The target is a PilT protein from a mine drainage metagenome, possibly a single domain of a longer chain. Its binding site lies mostly on helices and an adjoining loop, where hydrophobic side chains sit among charged and polar ones.

Target sequence: MARCLDTSFLIDVLRGHPGAVAKAKLFDSEGEVLFLPAPVVAEFLDGAYHVGGSYLREALGLVGGRDVLPLDSESGVLAGRLRAELRRQGTPLPMLDVMIAAVCLRHHHVLVSRDADFARIPGLAVESY

The starting design was a helical minibinder of 90 residues: RVSFIFAIASQGLTMLAEGIDADEIEFYVEVAKEAVEKGGKKFYRYAKSMMTPEELEKLRKAYDRVDDMDLDDETKKKLKEIIKNVLEAN

Co-folded model of the target and the binder:
């Protein structure tokens, strides 16, 4: 069981959030296998390109140094089902968040995130920081 | 392969070169010390590679300002050592 990194974790790391930095130090020291869901790459780099400069250079480095998990056919179908179920329950999440969760569920990976909304997704393991 | 600690420390040095205020400096110096402890020369080369020539010149000027910063003497000494080694990295 490996880990997927959420967009907020990557942002928090580069901006010096104490909890994110502490978690990142542990990942560095333990040699953990870390994946990026493709929707996270899109969301993180959208923000990084807006900021530019050294932040963008570092963001590209973090993305380029990690394996990216695609939003494949199975995870796409799962995302659609999950979002429809959340809508029926009256607790919708943005499609992007559901896509992130579906990629993690597809591979049985833990999502590293501090967004409490991911708790609504059944079967998703979340590691906070 | 980019470590998180290298990325955070390198970002901090670039921010220092641009003149970011002292309250954040102590945090980034501590991360940079850890990056040096774990990576040594690899960190210095990484940090230099992430800076433009203009940013490197600003970092060189920042070296001269370290003694005027609101930091203790040991932190100032270590920060100057780190900056010097980044500027001299191959």
């Amino acid at each position: 069981m490996a880990r997927c990194l959420d967009t907020s974790f990557l942002i928090d790391v580069l901006r010096g959030h104490p909890g994110a930095v502490a978690k990142a130090k542990l990942f560095d020291s333990e040699g953990e296998v870390l994946f990026l869901p493709a929707p996270v790459v899109a969301e993180f780099l959208d923000g990084a390109y807006h900021v530019g400069g050294s932040y963008l250079r570092e963001a590209l480095g973090l993305v380029g140094g990690r394996d990216v998990l695609p939003l494949d056919s199975e995870s796409g179908v799962l995302a659609g089902r999950l979002r429809a179920e959340l809508r029926r329950q009256g607790t919708p999440l943005p499609m992007l968040d559901v896509m992130i969760a579906a990629v993690c569920l597809r591979h049985h990976h833990v999502l590293v995130s501090r967004d409490a909304d991911f708790a609504r997704i059944p079967g998703l393991a979340v590691e906070s920081y | 392969r980019v470590s998180f600690i290298f990325a955070i420390a390198s970002q901090g040095l670039t921010m220092l070169a641009e003149g970011i205020d002292a309250d954040e400096i102590e945090f980034y110096v501590e991360v940079a010390k850890e990056a040096v402890e774990k990576g040594g020369k690899k960190f210095y080369r990484y940090a230099k590679s992430m800076m433009t020539p203009e940013e490197l010149e600003k970092l060189r000027k920042a070296y001269d300002r370290v003694d005027d910063m609101d930091l203790d003497d040991e932190t100032k000494k270590k920060l100057k050592e780190i900056i010097k080694n980044v500027l001299e990295a191959n």

All structures and binding effects here come from models, and none should be taken as an experimental result. Each trial was built on the baseline, the best design up to that point.

The first trial, p.Thr14Ala/p.Leu16Ile, was predicted to stabilize the complex and became the baseline. In the binder's first helix, Thr14 had rested against target Ser54, which alanine only grazed. Position 16 had no steady contact with the target before or after. The contacts did not explain the gain, and neither swap could be credited alone.

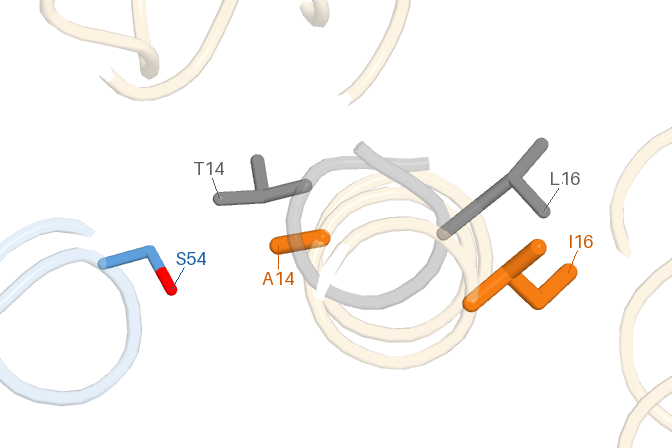
The swaps p.Thr14Ala/p.Leu16Ile near target Ser54, with old side chains in gray, new ones in orange and target residues in blue. Each close-up shows one of several predicted models, with close polar atoms joined by dashes; the text follows the consensus of the predictions, so the two can differ.

With p.Arg1Met/p.Gln11Arg, predicted stability was about unchanged, so the baseline stayed. Methionine at the binder's N-terminus lost arginine's hydrogen bond to the backbone of target Gly65. In the first helix, Arg11 gave up glutamine's bond to the backbone of target Tyr55, but still leaned on that residue and hydrogen-bonded to target Ser54.

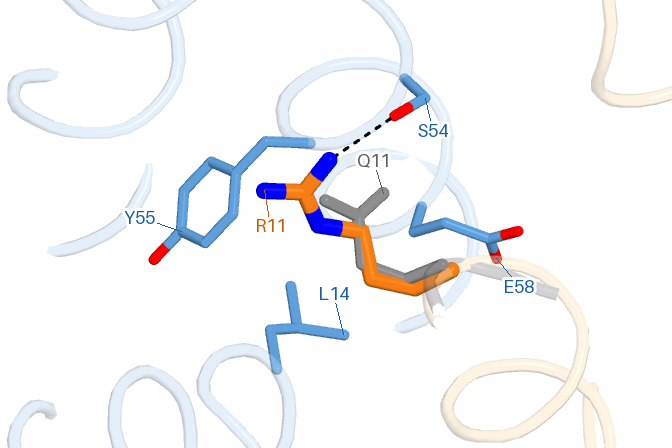
The swap p.Gln11Arg beside target Leu14, Ser54, Tyr55 and Glu58.

The pair p.Arg1His/p.Asp23Glu made no real difference to the prediction and was set aside. Histidine, which can also donate a hydrogen bond, reproduced arginine's contacts with target Gly65. Binder position 23, in a loop, stayed clear of the target with either acid.

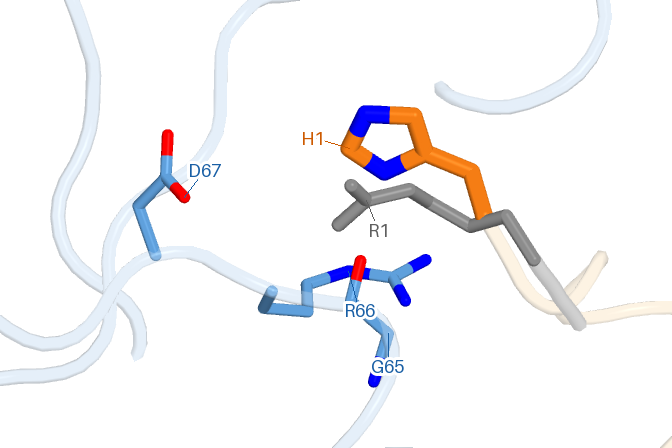
The swap p.Arg1His next to target Gly65, Arg66 and Asp67.

Next, p.Arg1Glu/p.Ile5Lys was predicted to destabilize the complex strongly. Glu1 let go of target Gly65. In the first helix, Lys5 kept the backbone hydrogen bond to target Asp28 but lost isoleucine's packing on target Lys25, and binder Phe4 parted from target Phe9. Placing one lysine near another may have been costly, though the terminal charge reversal could also have contributed.

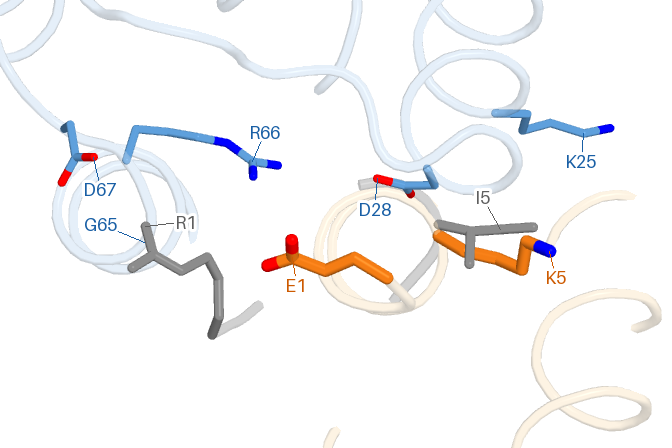
The swaps p.Arg1Glu/p.Ile5Lys with target Lys25, Asp28, Gly65, Arg66 and Asp67.

A large predicted destabilization followed p.Ala14Leu/p.Glu34Leu. Binder Leu14 only brushed target Ser54, as alanine had. In the second helix, Glu34 had both lain against target Lys25 and formed a salt bridge with it. Leucine preserved the packing but offered no charge, a plausible source of the loss.

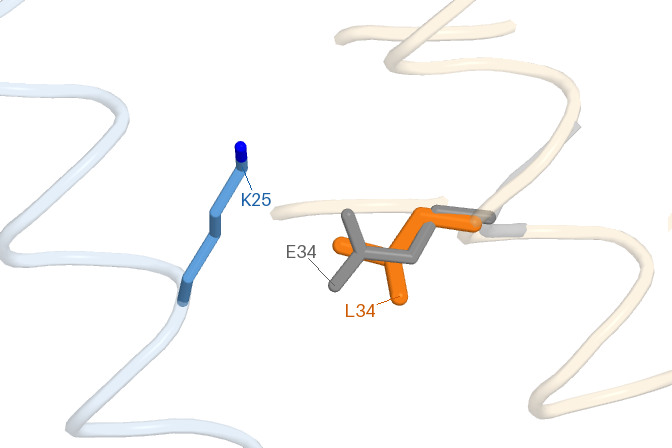
The swap p.Glu34Leu beside target Lys25.

The swaps p.Glu24Ser/p.Phe27Ile were predicted to stabilize the complex, giving a new baseline. Binder Glu24, in the loop before the second helix, had made no lasting contact, whereas serine hydrogen-bonded to the backbone of target Arg15 and nestled against Gly16. Binder Ile27 traded phenylalanine's contact with target Gly16 for Pro18 while keeping Val21.

Binder Tyr28 also joined in, bonding to the backbone of target Leu14 and packing on Arg15 and Gly16. Together, the smaller side chains may have let this part of the binder settle closer.

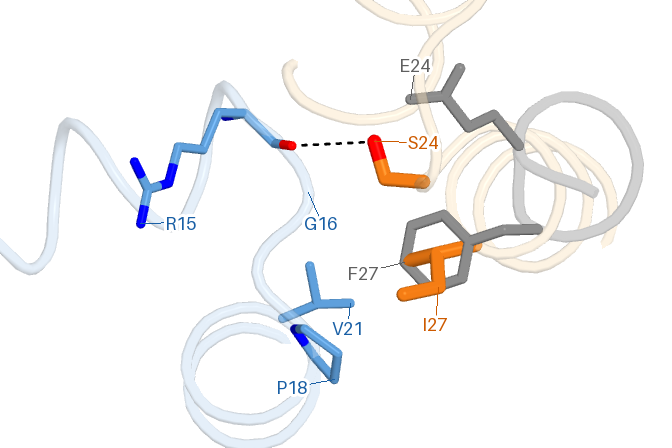
The swaps p.Glu24Ser/p.Phe27Ile against target Arg15, Gly16, Pro18 and Val21.

Trying p.Val2Ile/p.Glu30Asp left predicted stability roughly level, and the baseline stood. Near the binder's N-terminus, Ile2 touched target Gly61 as valine had, but lacked its backbone hydrogen bond to target Arg66. Position 30, in the second helix, engaged the target in neither form.

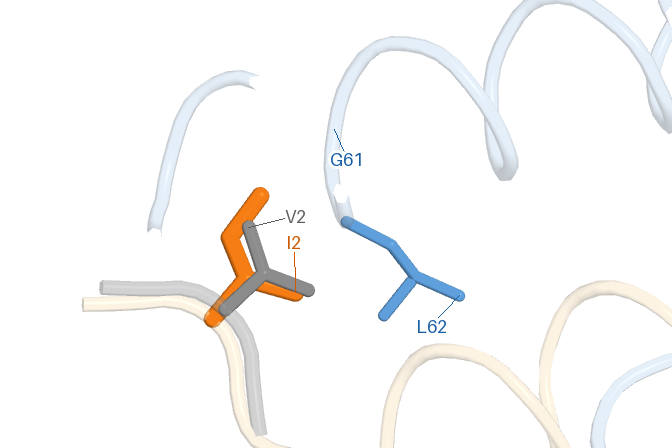
The swap p.Val2Ile near target Gly61 and Leu62.

For p.Glu34Met/p.Glu55Ser, the models predicted a far less stable complex. Binder Met34 lay against target Lys25 without a salt bridge, and Ser55, in the fourth helix, lost glutamate's bridge to target Arg57. Binder Gln11's bond to target Ser54 also disappeared. Removing charge partners on both flanks of the site probably hurt, but their shares could not be separated.

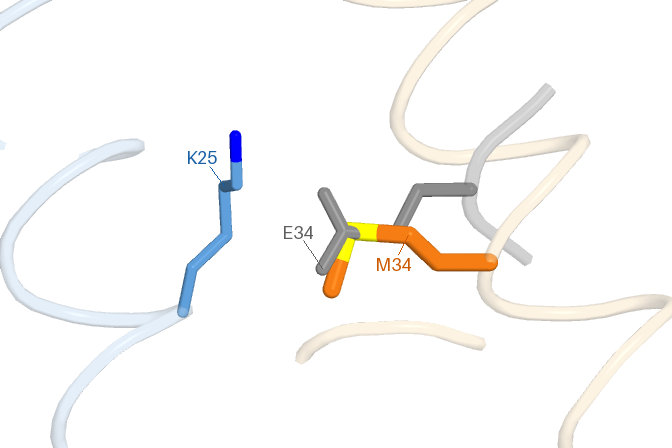
The swap p.Glu34Met beside target Lys25.

The trial of p.Phe4Met/p.Ala7Asn was predicted to destabilize the complex. Phe4, at the start of the first helix, had occupied a pocket lined by target Phe9, Ala24, Phe27, Asp28, Leu34, Leu62 and Arg66. Methionine no longer reached Phe27, Asp28 or Leu34, and the backbone bonds from binder positions 4 and 5 to Asp28 vanished.

Binder Asn7 kept alanine's contact with target Leu62 and added a hydrogen bond to Glu58, while binder Arg1 formed a salt bridge with target Asp67. These gains apparently could not offset a less completely filled pocket.

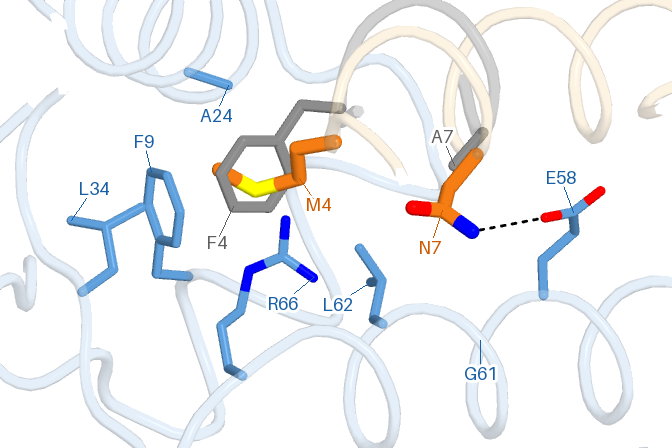
The swaps p.Phe4Met/p.Ala7Asn among target Phe9, Ala24, Leu34, Glu58, Leu62 and Arg66.

Predicted stability fell with p.Glu34Asp/p.Glu55Ala. Binder Asp34 retained the negative charge but, being shorter, scarcely reached target Lys25 here. Ala55 could not pair with target Arg57. Nearby backbone hydrogen bonds to Arg57 rearranged, but neither salt bridge survived, which may account for the drop.

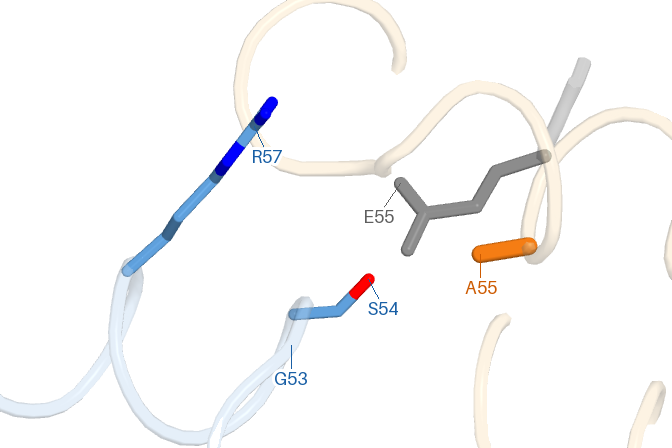
The swap p.Glu55Ala near target Gly53, Ser54 and Arg57.

Then came p.Tyr28Ser/p.Lys38Arg, predicted to destabilize the complex. Binder Tyr28 had hydrogen-bonded to the backbone of target Leu14, Arg15 and Gly16. Serine, also hydroxyl-bearing but much shorter, made no steady contact, and binder Ser24 lost its hold on that stretch too. Position 38, further along the second helix, only skimmed the target either way, so losing tyrosine was the likelier cause.

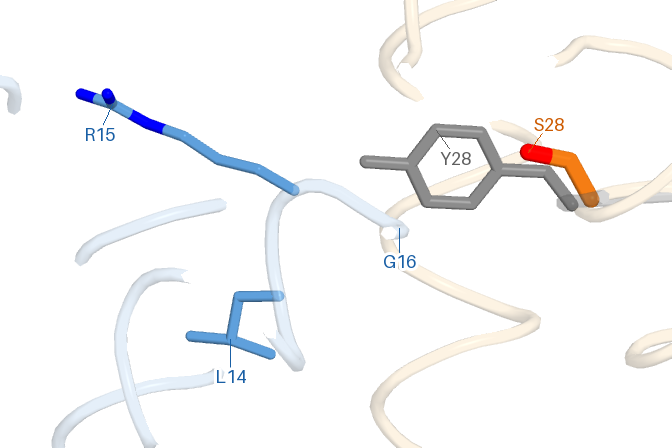
The swap p.Tyr28Ser opposite target Leu14, Arg15 and Gly16.

The combination p.Ser3Pro/p.Met15Leu was predicted to stabilize the complex and took over as baseline. Binder position 3 just brushed target Asp28 before and after, and position 15, in the first helix, had no steady target contact. Binder Val2 actually loosened from target Gly61 and Arg66, and Ile5 from Lys25, so the contacts gave no explanation. Proline may have stiffened the approach to the first helix, or leucine may have suited the binder's fold.

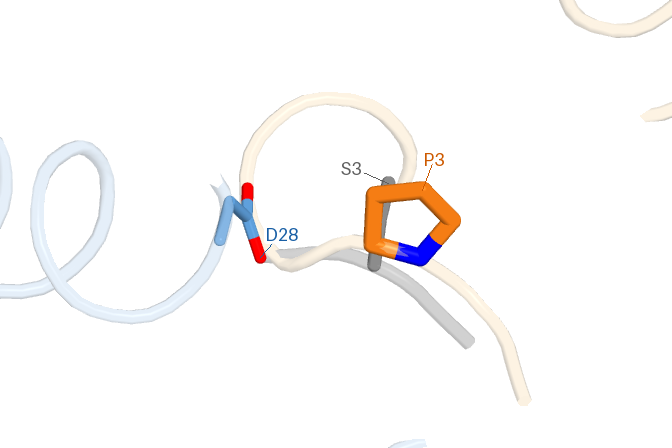
The swap p.Ser3Pro near target Asp28.

Little changed in the prediction for p.Val2Ile/p.Asp72Ser, and neither swap was kept. Binder position 2 now only grazed target Arg66 with either side chain, while loop position 72 stayed out of the interface.

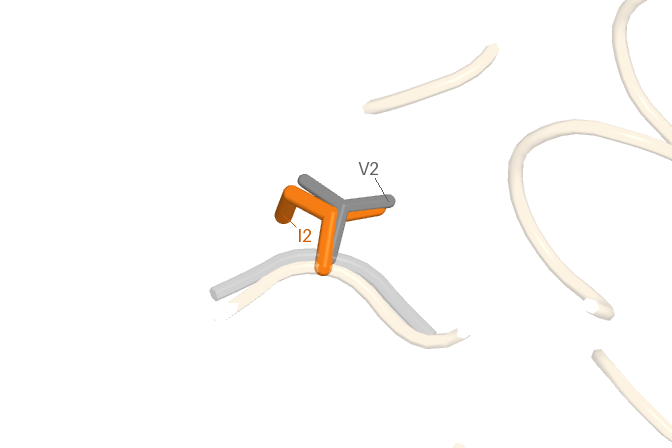
The swap p.Val2Ile, with no target residue close enough to be drawn.

The swaps p.Phe4Gln/p.Gln11Asn were predicted to destabilize the complex severely. The binder could no longer be placed reliably, leaving no new contacts to read. Glutamine put a polar amide where phenylalanine had filled a largely hydrophobic pocket, and Asn11 shortened the side chain that had reached target Ser54 and Tyr55. The pocket seemed the more likely culprit.

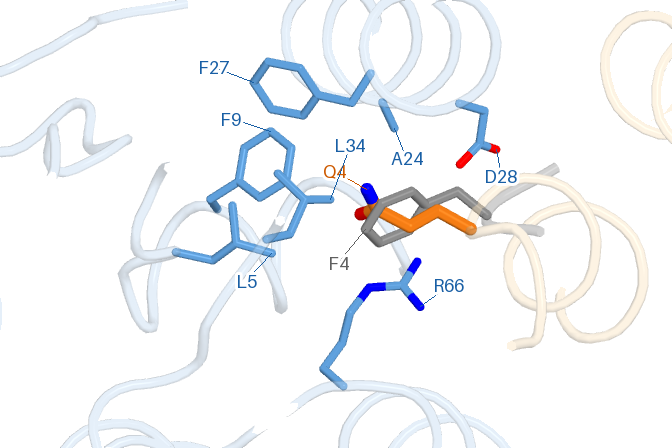
The swap p.Phe4Gln with target Leu5, Phe9, Ala24, Phe27, Asp28, Leu34 and Arg66.

With p.Phe4His/p.Glu34Gln, predicted stability dropped steeply, and again no trustworthy binding position emerged. Histidine offered the pocket a ring, but one smaller and more polar than phenylalanine's. Glutamine matched binder Glu34 in length but lacked the charge to pair with target Lys25. Either swap could have done the damage.

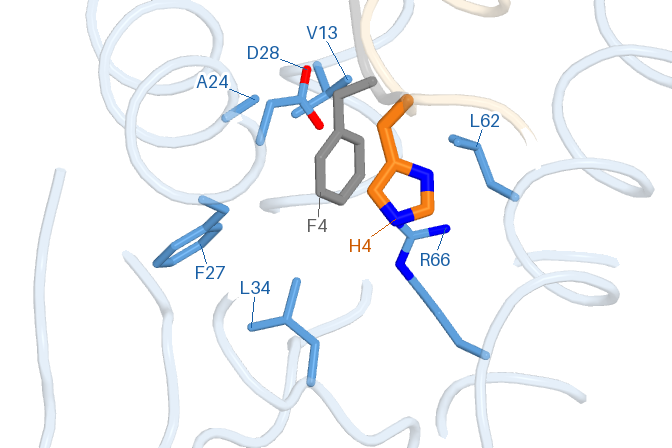
The swap p.Phe4His, laid onto the baseline's pose, among target Val13, Ala24, Phe27, Asp28, Leu34, Leu62 and Arg66.

A less stable complex was predicted for p.Ser24Leu/p.Glu55Arg. Binder Leu24 lost serine's hydrogen bond to the backbone of target Arg15 and its contact with Gly16. Arg55 replaced target Arg57's acidic partner with a like charge, ending the salt bridge. Both swaps removed a polar link, so both were suspects.

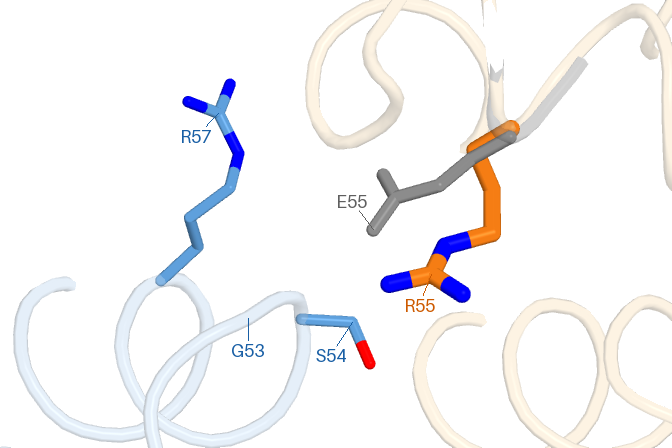
The swap p.Glu55Arg near target Gly53, Ser54 and Arg57.

The pair p.Ile8Phe/p.Glu34Asp was predicted to destabilize the complex greatly. In the first helix, Ile8 had sat on target Val13 and Val21. Phenylalanine kept Val21 but shifted from Val13 to Leu14 and Gly16, and binder Ile27 came away from target Pro18 and Val21. This time binder Asp34 preserved the salt bridge to target Lys25, which pointed toward crowding by the new ring.

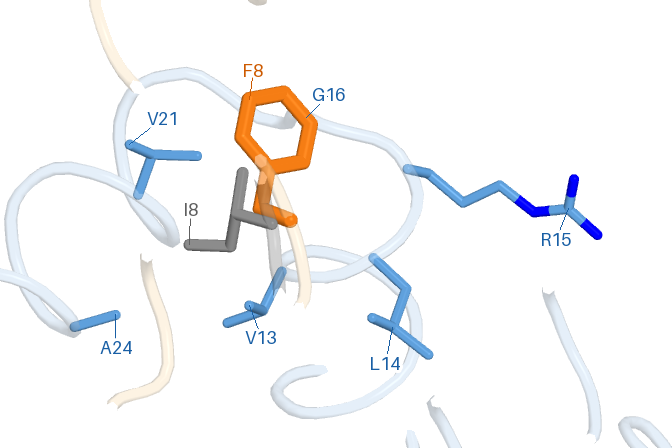
The swap p.Ile8Phe against target Val13, Leu14, Arg15, Gly16, Val21 and Ala24.

Heavy predicted destabilization came with p.Ala7Asp/p.Ile8Val. Binder Asp7 still touched target Leu62 but brought a negative charge close to target Glu58, which lost its hydrogen bond and packing with binder Tyr46. The shorter Val8 reached target Val13 but not Val21. Charge repulsion and thinner packing may both have played a part.

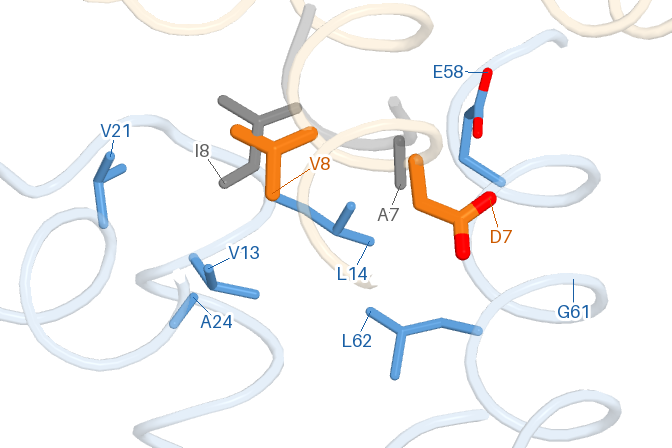
The swaps p.Ala7Asp/p.Ile8Val with target Val13, Leu14, Val21, Ala24, Glu58, Gly61 and Leu62.

The best design overall carried p.Ser3Pro/p.Thr14Ala/p.Met15Leu/p.Leu16Ile/p.Glu24Ser/p.Phe27Ile. It was predicted to form a far more stable complex than the starting design, with a confidently modelled interface.

Final sequence: RVPFIFAIASQGLALIAEGIDADSIEIYVEVAKEAVEKGGKKFYRYAKSMMTPEELEKLRKAYDRVDDMDLDDETKKKLKEIIKNVLEAN

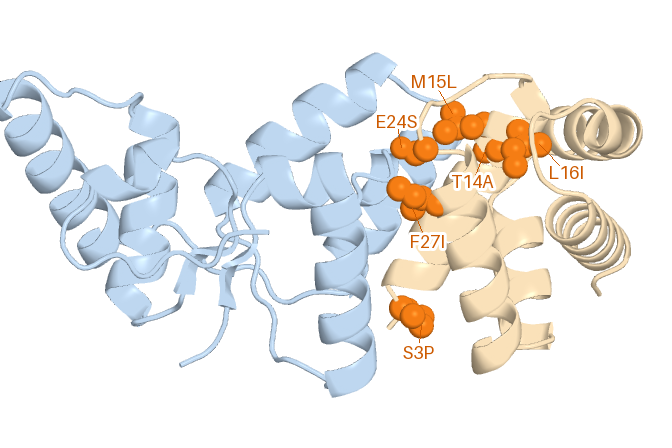
The final complex, with the target in pale blue, the binder in pale orange and side chains that differ from the start as orange spheres.

Since swaps came in pairs, the preferences at single positions remain inferences. The predictions favor a hydrophobic center on the binder's first helix: Phe4 filling the pocket around target Phe9, Phe27 and Leu62, a small Ala7 against Leu62, and Ile8 spanning Val13 and Val21. Beside it, they favor binder Ile27 on target Pro18 and Val21, with a small Ser24 and a long Tyr28 hydrogen-bonding to the target backbone from Leu14 to Gly16.

Around that center, they favor glutamates at binder positions 34 and 55, facing target Lys25 and Arg57. Binder Ser10 and Tyr46 supplied hydroxyls to target Glu58, and Met50 lay against Arg57 and Glu58, though these positions were never swapped. Position 11 appeared to suit a long polar side chain reaching target Ser54, while the first two residues looked fairly tolerant.

The predictions argue against polar or slimmer side chains at binder position 4, larger or smaller ones at position 8, and shortening Tyr28. They also disfavor giving up either salt bridge or placing like charges near target Lys25, Arg57 or Glu58.